Side-chain replacements in a minibinder against Cdeb_01565

A tyrosine is the only aromatic residue in this largely helical site on UPF0342 protein Cdeb_01565 from Caldibacillus debilis. It belongs to a nonpolar strip bordered by charged and amide side chains, while a separate patch presents neighboring methionines.

Target sequence: MPEDMYEVASQLGKAIRESEEFAALKEKYDELLKDDIARKIFDDFRVLQMRLQEKQMMGQPVSDAELMDAQKLALQVQQNEKILSLIEAEQRMGTVMNEINEIFMKPLAELYKILE

The starting design is a four-helix minibinder of 85 residues: MSKELLMFKNALEISLSKAEATDDEEEFKKIRNKALNILNSVYQKAEGEDGALLFRFFALMADAKEREEFIKTAKKRIRKLEALS

All structures here are computed, and the binding effects drawn from them are predictions that no experiment has checked. Each candidate makes replacements in the current lead, the best binder so far, and is compared with it.

1. With N37Q and R56I, predicted affinity decreases sharply. In the starting design, binder N37 on helix 2 hydrogen-bonds to target N98, and binder R56 on helix 3 lies against target Y112. Glutamine lengthens the amide side chain, while isoleucine is shorter than arginine and uncharged. The candidate cannot be placed reliably on the target, so there are no new contacts to explain the drop.

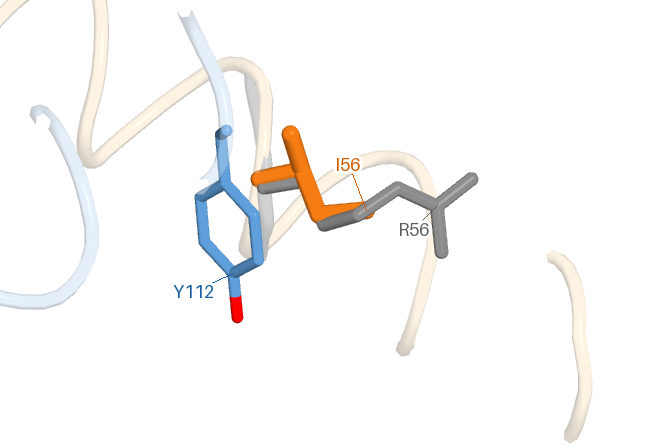
R56I near target Y112, overlaid on the earlier pose, with the old side chain gray, the new one orange and target residues blue. Dashes in these pictures mark polar contacts in a single prediction; only those that persist from model to model count as bonds in the text.

2. The candidate carrying N33G, R56E and K65Q ranks far lower. Glycine removes the side-chain hydrogen bonds from binder N33 to target T95 and N98, leaving a backbone bond to N98, and binder N37 loses its bond too. Binder E56 still meets target Y112 but brings a negative charge near target E116. In a binder loop, Q65 trades a salt bridge with target E102 for a hydrogen bond. Lost polar contacts and charge repulsion may both contribute.

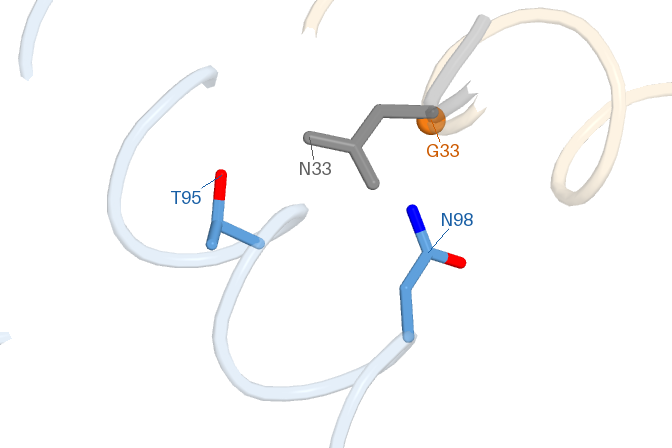
N33G with target T95 and N98.

3. A62P and K65M together bring a large decrease in predicted affinity. Binder A62 only grazes target E102, whereas binder K65 forms a salt bridge with it that methionine cannot make. No dependable bound arrangement emerges. Proline lacks the backbone NH needed for helical hydrogen bonding and may distort helix 3, though its effect is not isolated.

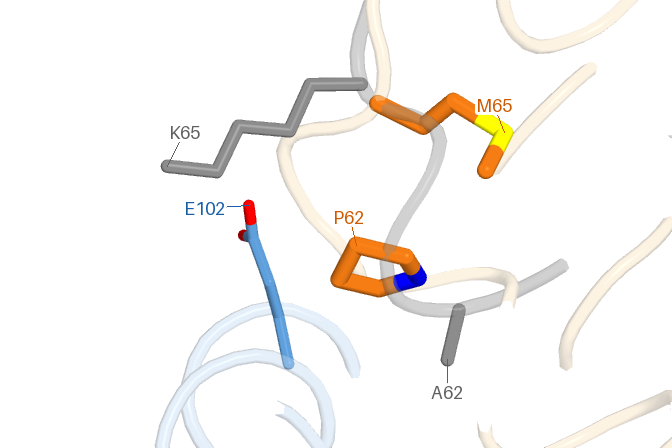
A62P and K65M near target E102, superimposed on the earlier pose.

4. After R32K and R77E, the design ranks lower. Binder K32 gains a salt bridge to target E102, which the arginine hardly reached. On helix 4, however, binder position 77 loses its salt bridge to target E116, and binder K76 stops packing against that glutamate. The charge reversal plausibly costs more than the new pairing returns.

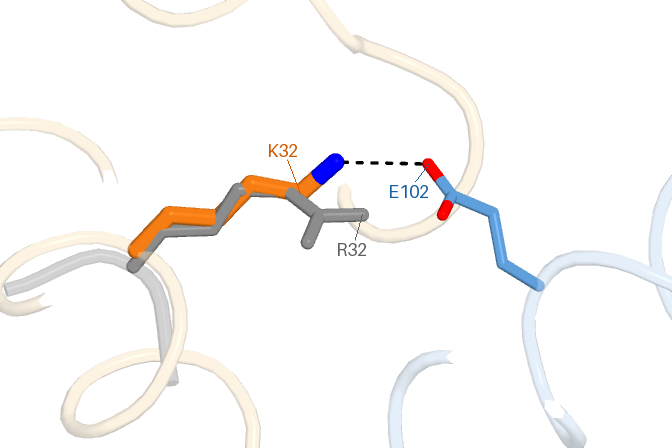
R32K beside target E102.

5. N10L paired with K34L ranks far below the current lead. Binder N10 on helix 1 rests against target M57 and hydrogen-bonds to its backbone, while binder K34 makes marginal contact with target Q53. A leucine side chain cannot supply that hydrogen bond. This is a possible cause, but the modelled complex is too uncertain to show what either leucine does.

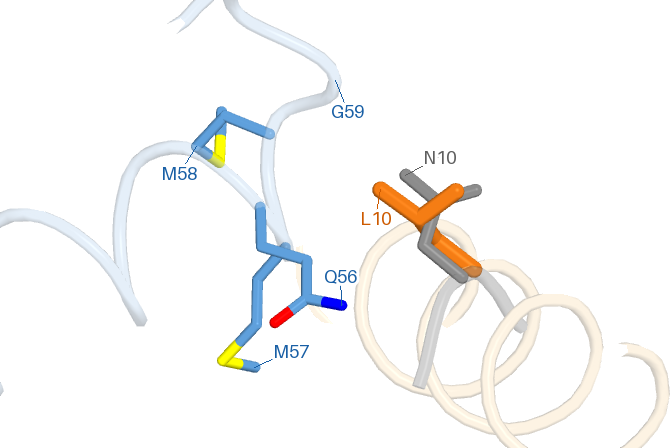
N10L with target Q56, M57, M58 and G59.

6. With I38M and R56K, predicted affinity increases. Binder I38 on helix 2 touched target Q53, and the longer, flexible methionine reaches target M57 as well, which binder V42 now also contacts. Binder K56 stays against target Y112 and extends to E116. Fuller packing around the target methionine may explain the gain, though the lysine could share in it. The gain comes despite lost hydrogen bonds to target N98 from binder N37 and the N33 backbone, and lost packing of binder K76 on target E116. Both replacements are carried forward.

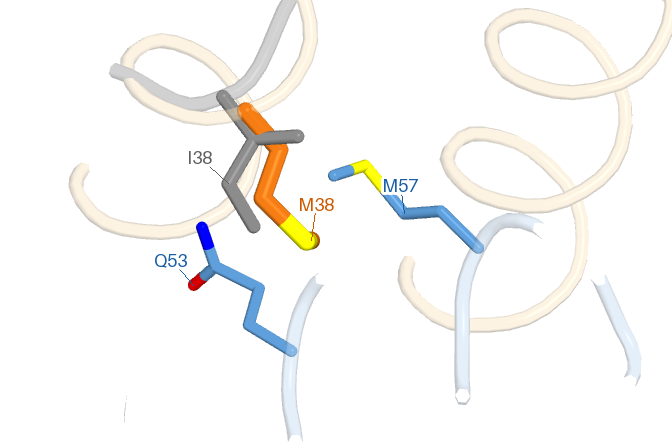
I38M with target Q53 and M57.

7. Introducing M38L and K76F decreases predicted affinity. Binder L38 keeps target Q53 but no longer reaches M57, with which binder A11 also loses contact. Binder F76 only skims target E116, where lysine made a salt bridge. The hydrogen bonds to target N98 lost in candidate 6 return, apparently without making up for these losses.

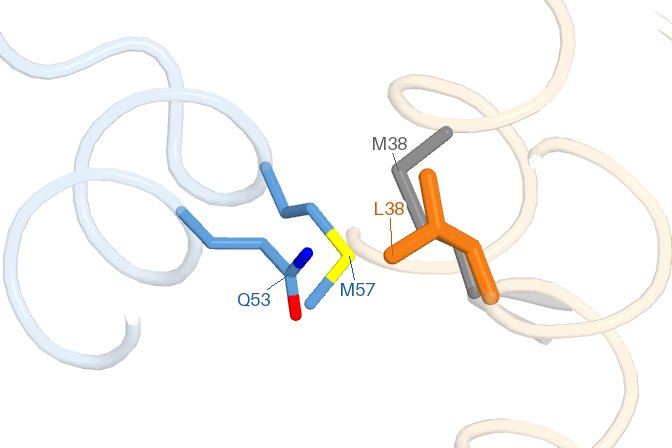
M38L with target Q53 and M57.

8. The combination of A59V and D63Q ranks higher. On helix 3, binder A59 touched only target Y112, whereas valine spans target M105, L108, A109 and Y112. Binder Q63 gives up the aspartate's salt bridges to target K106 and K113, stays against A109 and hydrogen-bonds to the backbone of target E102. Binder F55 loses contact with target M105, and binder E69 loses its salt bridge to target K113. Better filling of the nonpolar strip, the new hydrogen bond or both seem to outweigh the losses. This becomes the current lead.

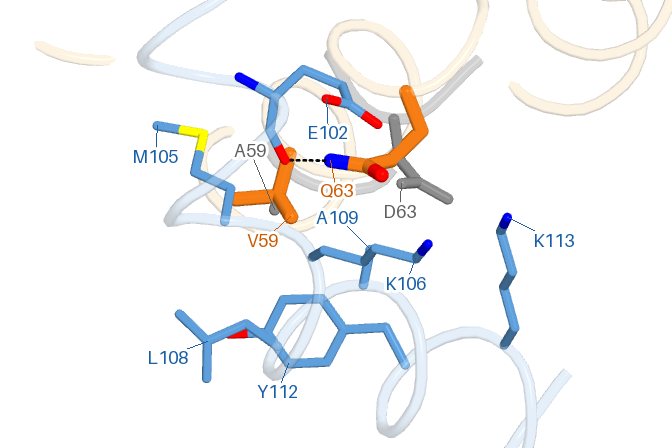
D63Q and A59V among target E102, M105, K106, L108, A109, Y112 and K113.

9. With F57W and V59L, predicted affinity decreases steeply. Binder L59 meets the same target residues as valine, and binder W57 loses the phenylalanine's faint contact with target E116. Nearby, binder K56 separates from target E116 and binder L60 from target Y112, although binder K65 gains a salt bridge to target E102. The added bulk may disturb how helix 3 sits.

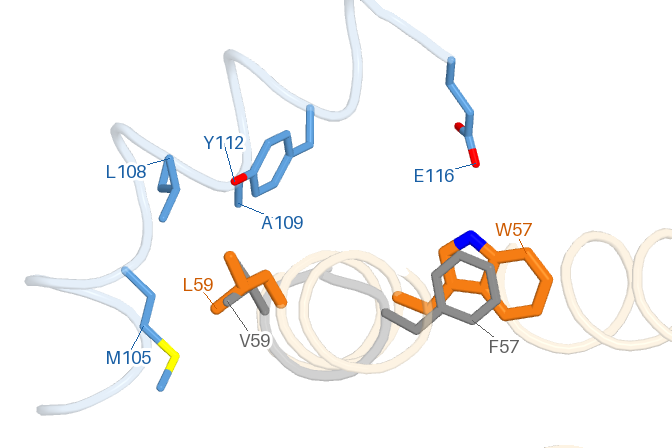
V59L and F57W with target M105, L108, A109, Y112 and E116.

10. F58M with V59H ranks much lower. Binder position 58 stays against target M105, but binder H59 contacts target E102, K106 and A109, leaving M105, L108 and Y112. Binder L60 loses target Y112 and K113, and binder V42 loses target M57. New contacts from binder A52, L53 and F55 suggest a shifted interface, perhaps because the larger, polar histidine fits poorly in valine's place.

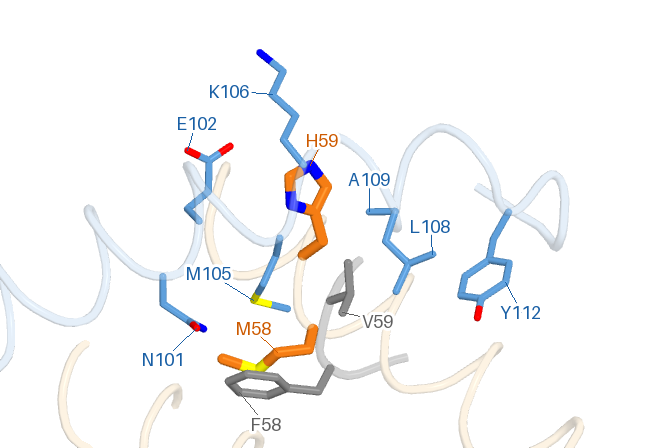
V59H and F58M with target N101, E102, M105, K106, L108, A109 and Y112.

11. For N33S and K45Y, predicted affinity decreases. Binder S33 hydrogen-bonds to target N98 but lacks the asparagine's bond to target T95, probably because it is too short to bridge them. Binder position 45 has no lasting target contact as either residue. The salt bridge from binder K56 to target E116 also disappears.

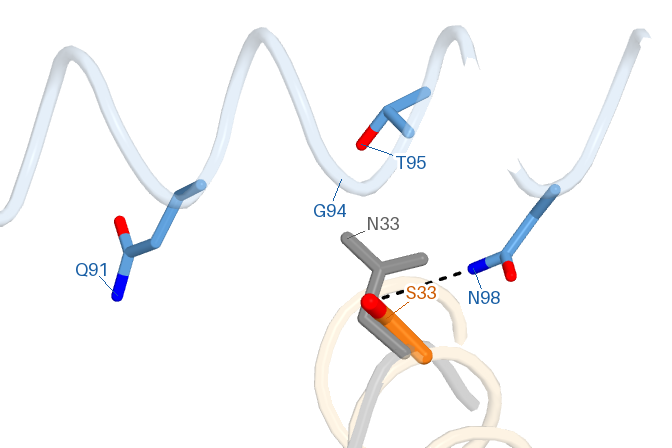
N33S with target Q91, G94, T95 and N98.

12. The candidate with N33Q, V42L and Q63M ranks far lower. Binder Q33 keeps the bond to target T95 and loses N98, while binder L42 remains on target M57. Binder M63 lies against target E102, K106 and A109 but cannot make glutamine's hydrogen bond to the backbone. The missing bonds may be responsible, and salt bridges gained from binder R32 and K65 to target E102 do not rescue the design.

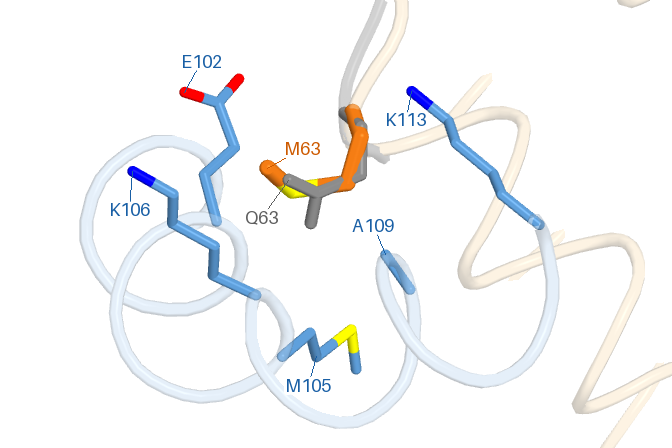
Q63M with target E102, M105, K106, A109 and K113.

13. R32D, F58Y and A62T together increase predicted affinity. Binder Y58 hydrogen-bonds to target N101, where phenylalanine had leaned on target M105. Binder D32 has no persistent target contact, T62 only brushes target N101, E102 and M105, and binder K56 lets go of target E116. A tyrosine hydroxyl at the polar edge of the strip is a plausible explanation, but no candidate tests it alone. All three replacements enter the current lead.

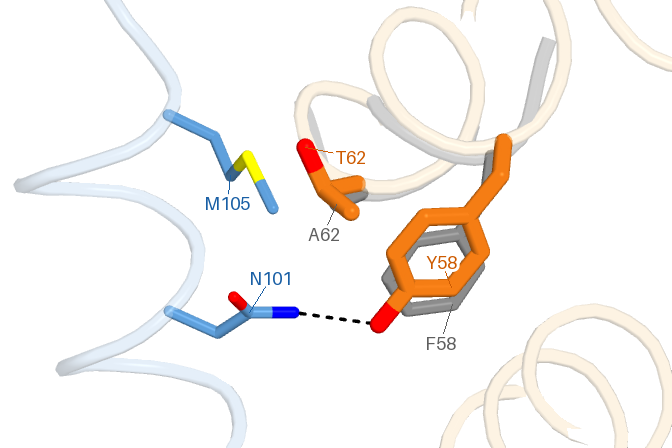
F58Y and A62T with target N101 and M105.

14. With D32E and L60K, the design ranks lower. Binder position 32 remains without a stable target partner. Binder L60 sat against target A109, Y112 and K113, and lysine keeps only Y112 of these while forming a salt bridge with target E116. The new charge pair appears to be a poor exchange for leucine's nonpolar packing.

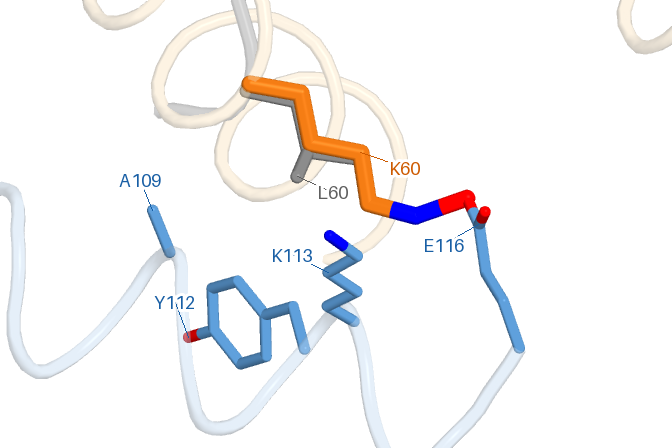
L60K with target A109, Y112, K113 and E116.

15. Y58L and Q63R produce a large decrease in predicted affinity. Binder L58 loses the hydrogen bond to target N101 and finds no steady substitute. Binder R63 keeps target A109 but loses K106 and the bond to the E102 backbone, and binder L60 slips off target A109. Beyond the lost bonds, a positive charge may be unwelcome near the target's lysines.

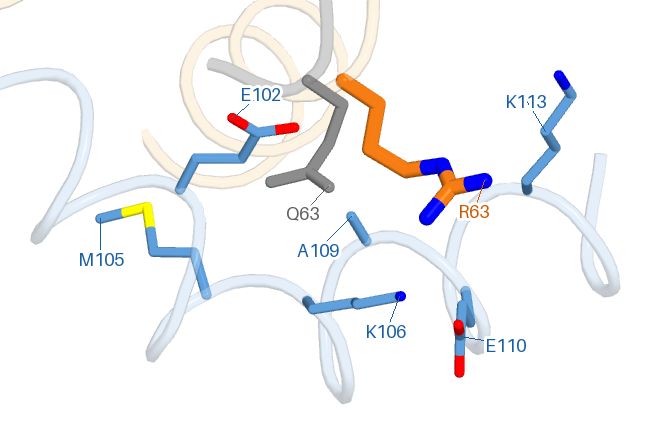
Q63R with target E102, M105, K106, A109, E110 and K113.

16. K65G and K80Q leave predicted affinity essentially unchanged. Glycine removes the packing and salt bridge between binder K65 and target E102, but also removes a like charge near target K106. Binder Q80 hydrogen-bonds to target E116, which lysine scarcely touched. These effects may cancel, or each may be small. Neither replacement is kept.

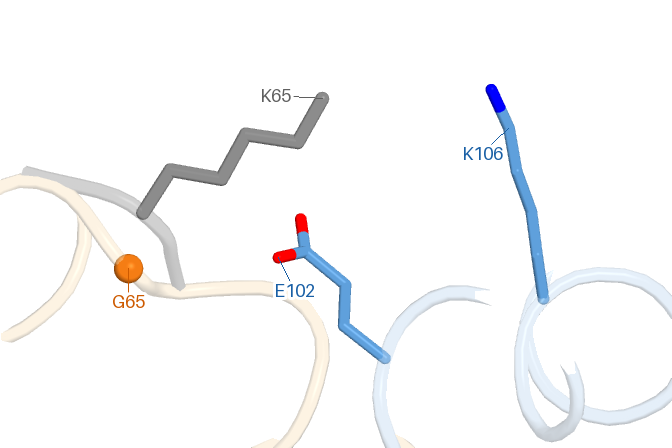
K65G with target E102 and K106.

17. The candidate bearing M7I, N33S and K56V ranks lower. Binder M7 covered target M57 and M58, and the shorter isoleucine reaches only M57. Binder S33 again loses the bond to target T95. Binder V56 preserves contact with target Y112, and binder I14 gains target M57, so the losses at positions 7 and 33 are the likelier causes.

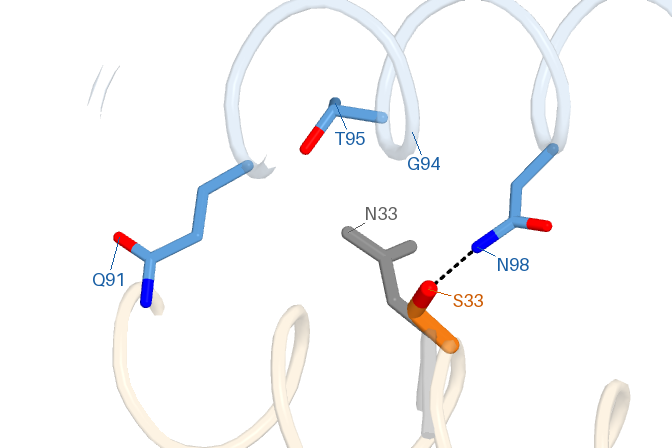
N33S beside target Q91, G94, T95 and N98.

18. With M38F, F55Y and K56N, predicted affinity decreases greatly. In the current lead, binder M38 contacts target Q53 and M57, binder F55 contacts target L108, and binder K56 contacts target Y112. A rigid ring at 38 or added polarity along the nonpolar strip could interfere, but the candidate has no trustworthy pose from which to judge.

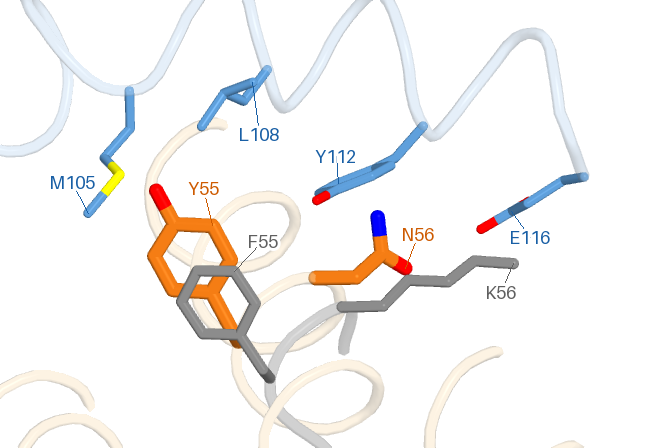
F55Y and K56N with target M105, L108, Y112 and E116.

The best design overall is candidate 13, which ranks far higher than the start and carries R32D, I38M, R56K, F58Y, A59V, A62T and D63Q. Its interface is predicted with confidence.

Final sequence: MSKELLMFKNALEISLSKAEATDDEEEFKKIDNKALNMLNSVYQKAEGEDGALLFKFYVLMTQAKEREEFIKTAKKRIRKLEALS

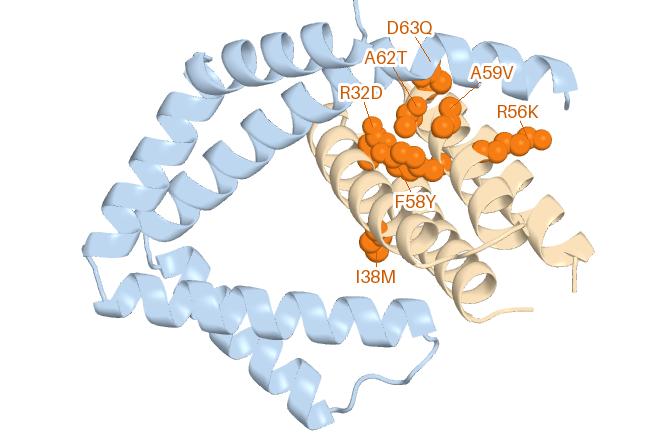
The final complex, with the target pale blue, the binder pale orange and side chains that differ from the start as orange spheres.

The predictions favor a binder that covers both nonpolar patches with closely fitting side chains, although replacements were always made in groups and individual preferences are inferred. Against target M105, L108, A109 and Y112, they favor a compact valine at binder position 59, supported by F55 and L60. Around target M57 and M58, they favor flexible methionines at binder positions 7 and 38, with A11 and V42 alongside.

At the polar margins, the predictions favor neutral hydrogen-bonding groups of suitable length: binder N10 to the target M57 backbone, binder N33 to target T95 and N98, binder Y58 to target N101, and binder Q63 to the target E102 backbone. Positive side chains at binder positions 76 and 77 complement target E116. The predictions disfavor acidic residues near that glutamate, leucine or histidine at binder position 59, proline at 62, a longer or shorter side chain at 33, and salt bridges gained at the expense of packing.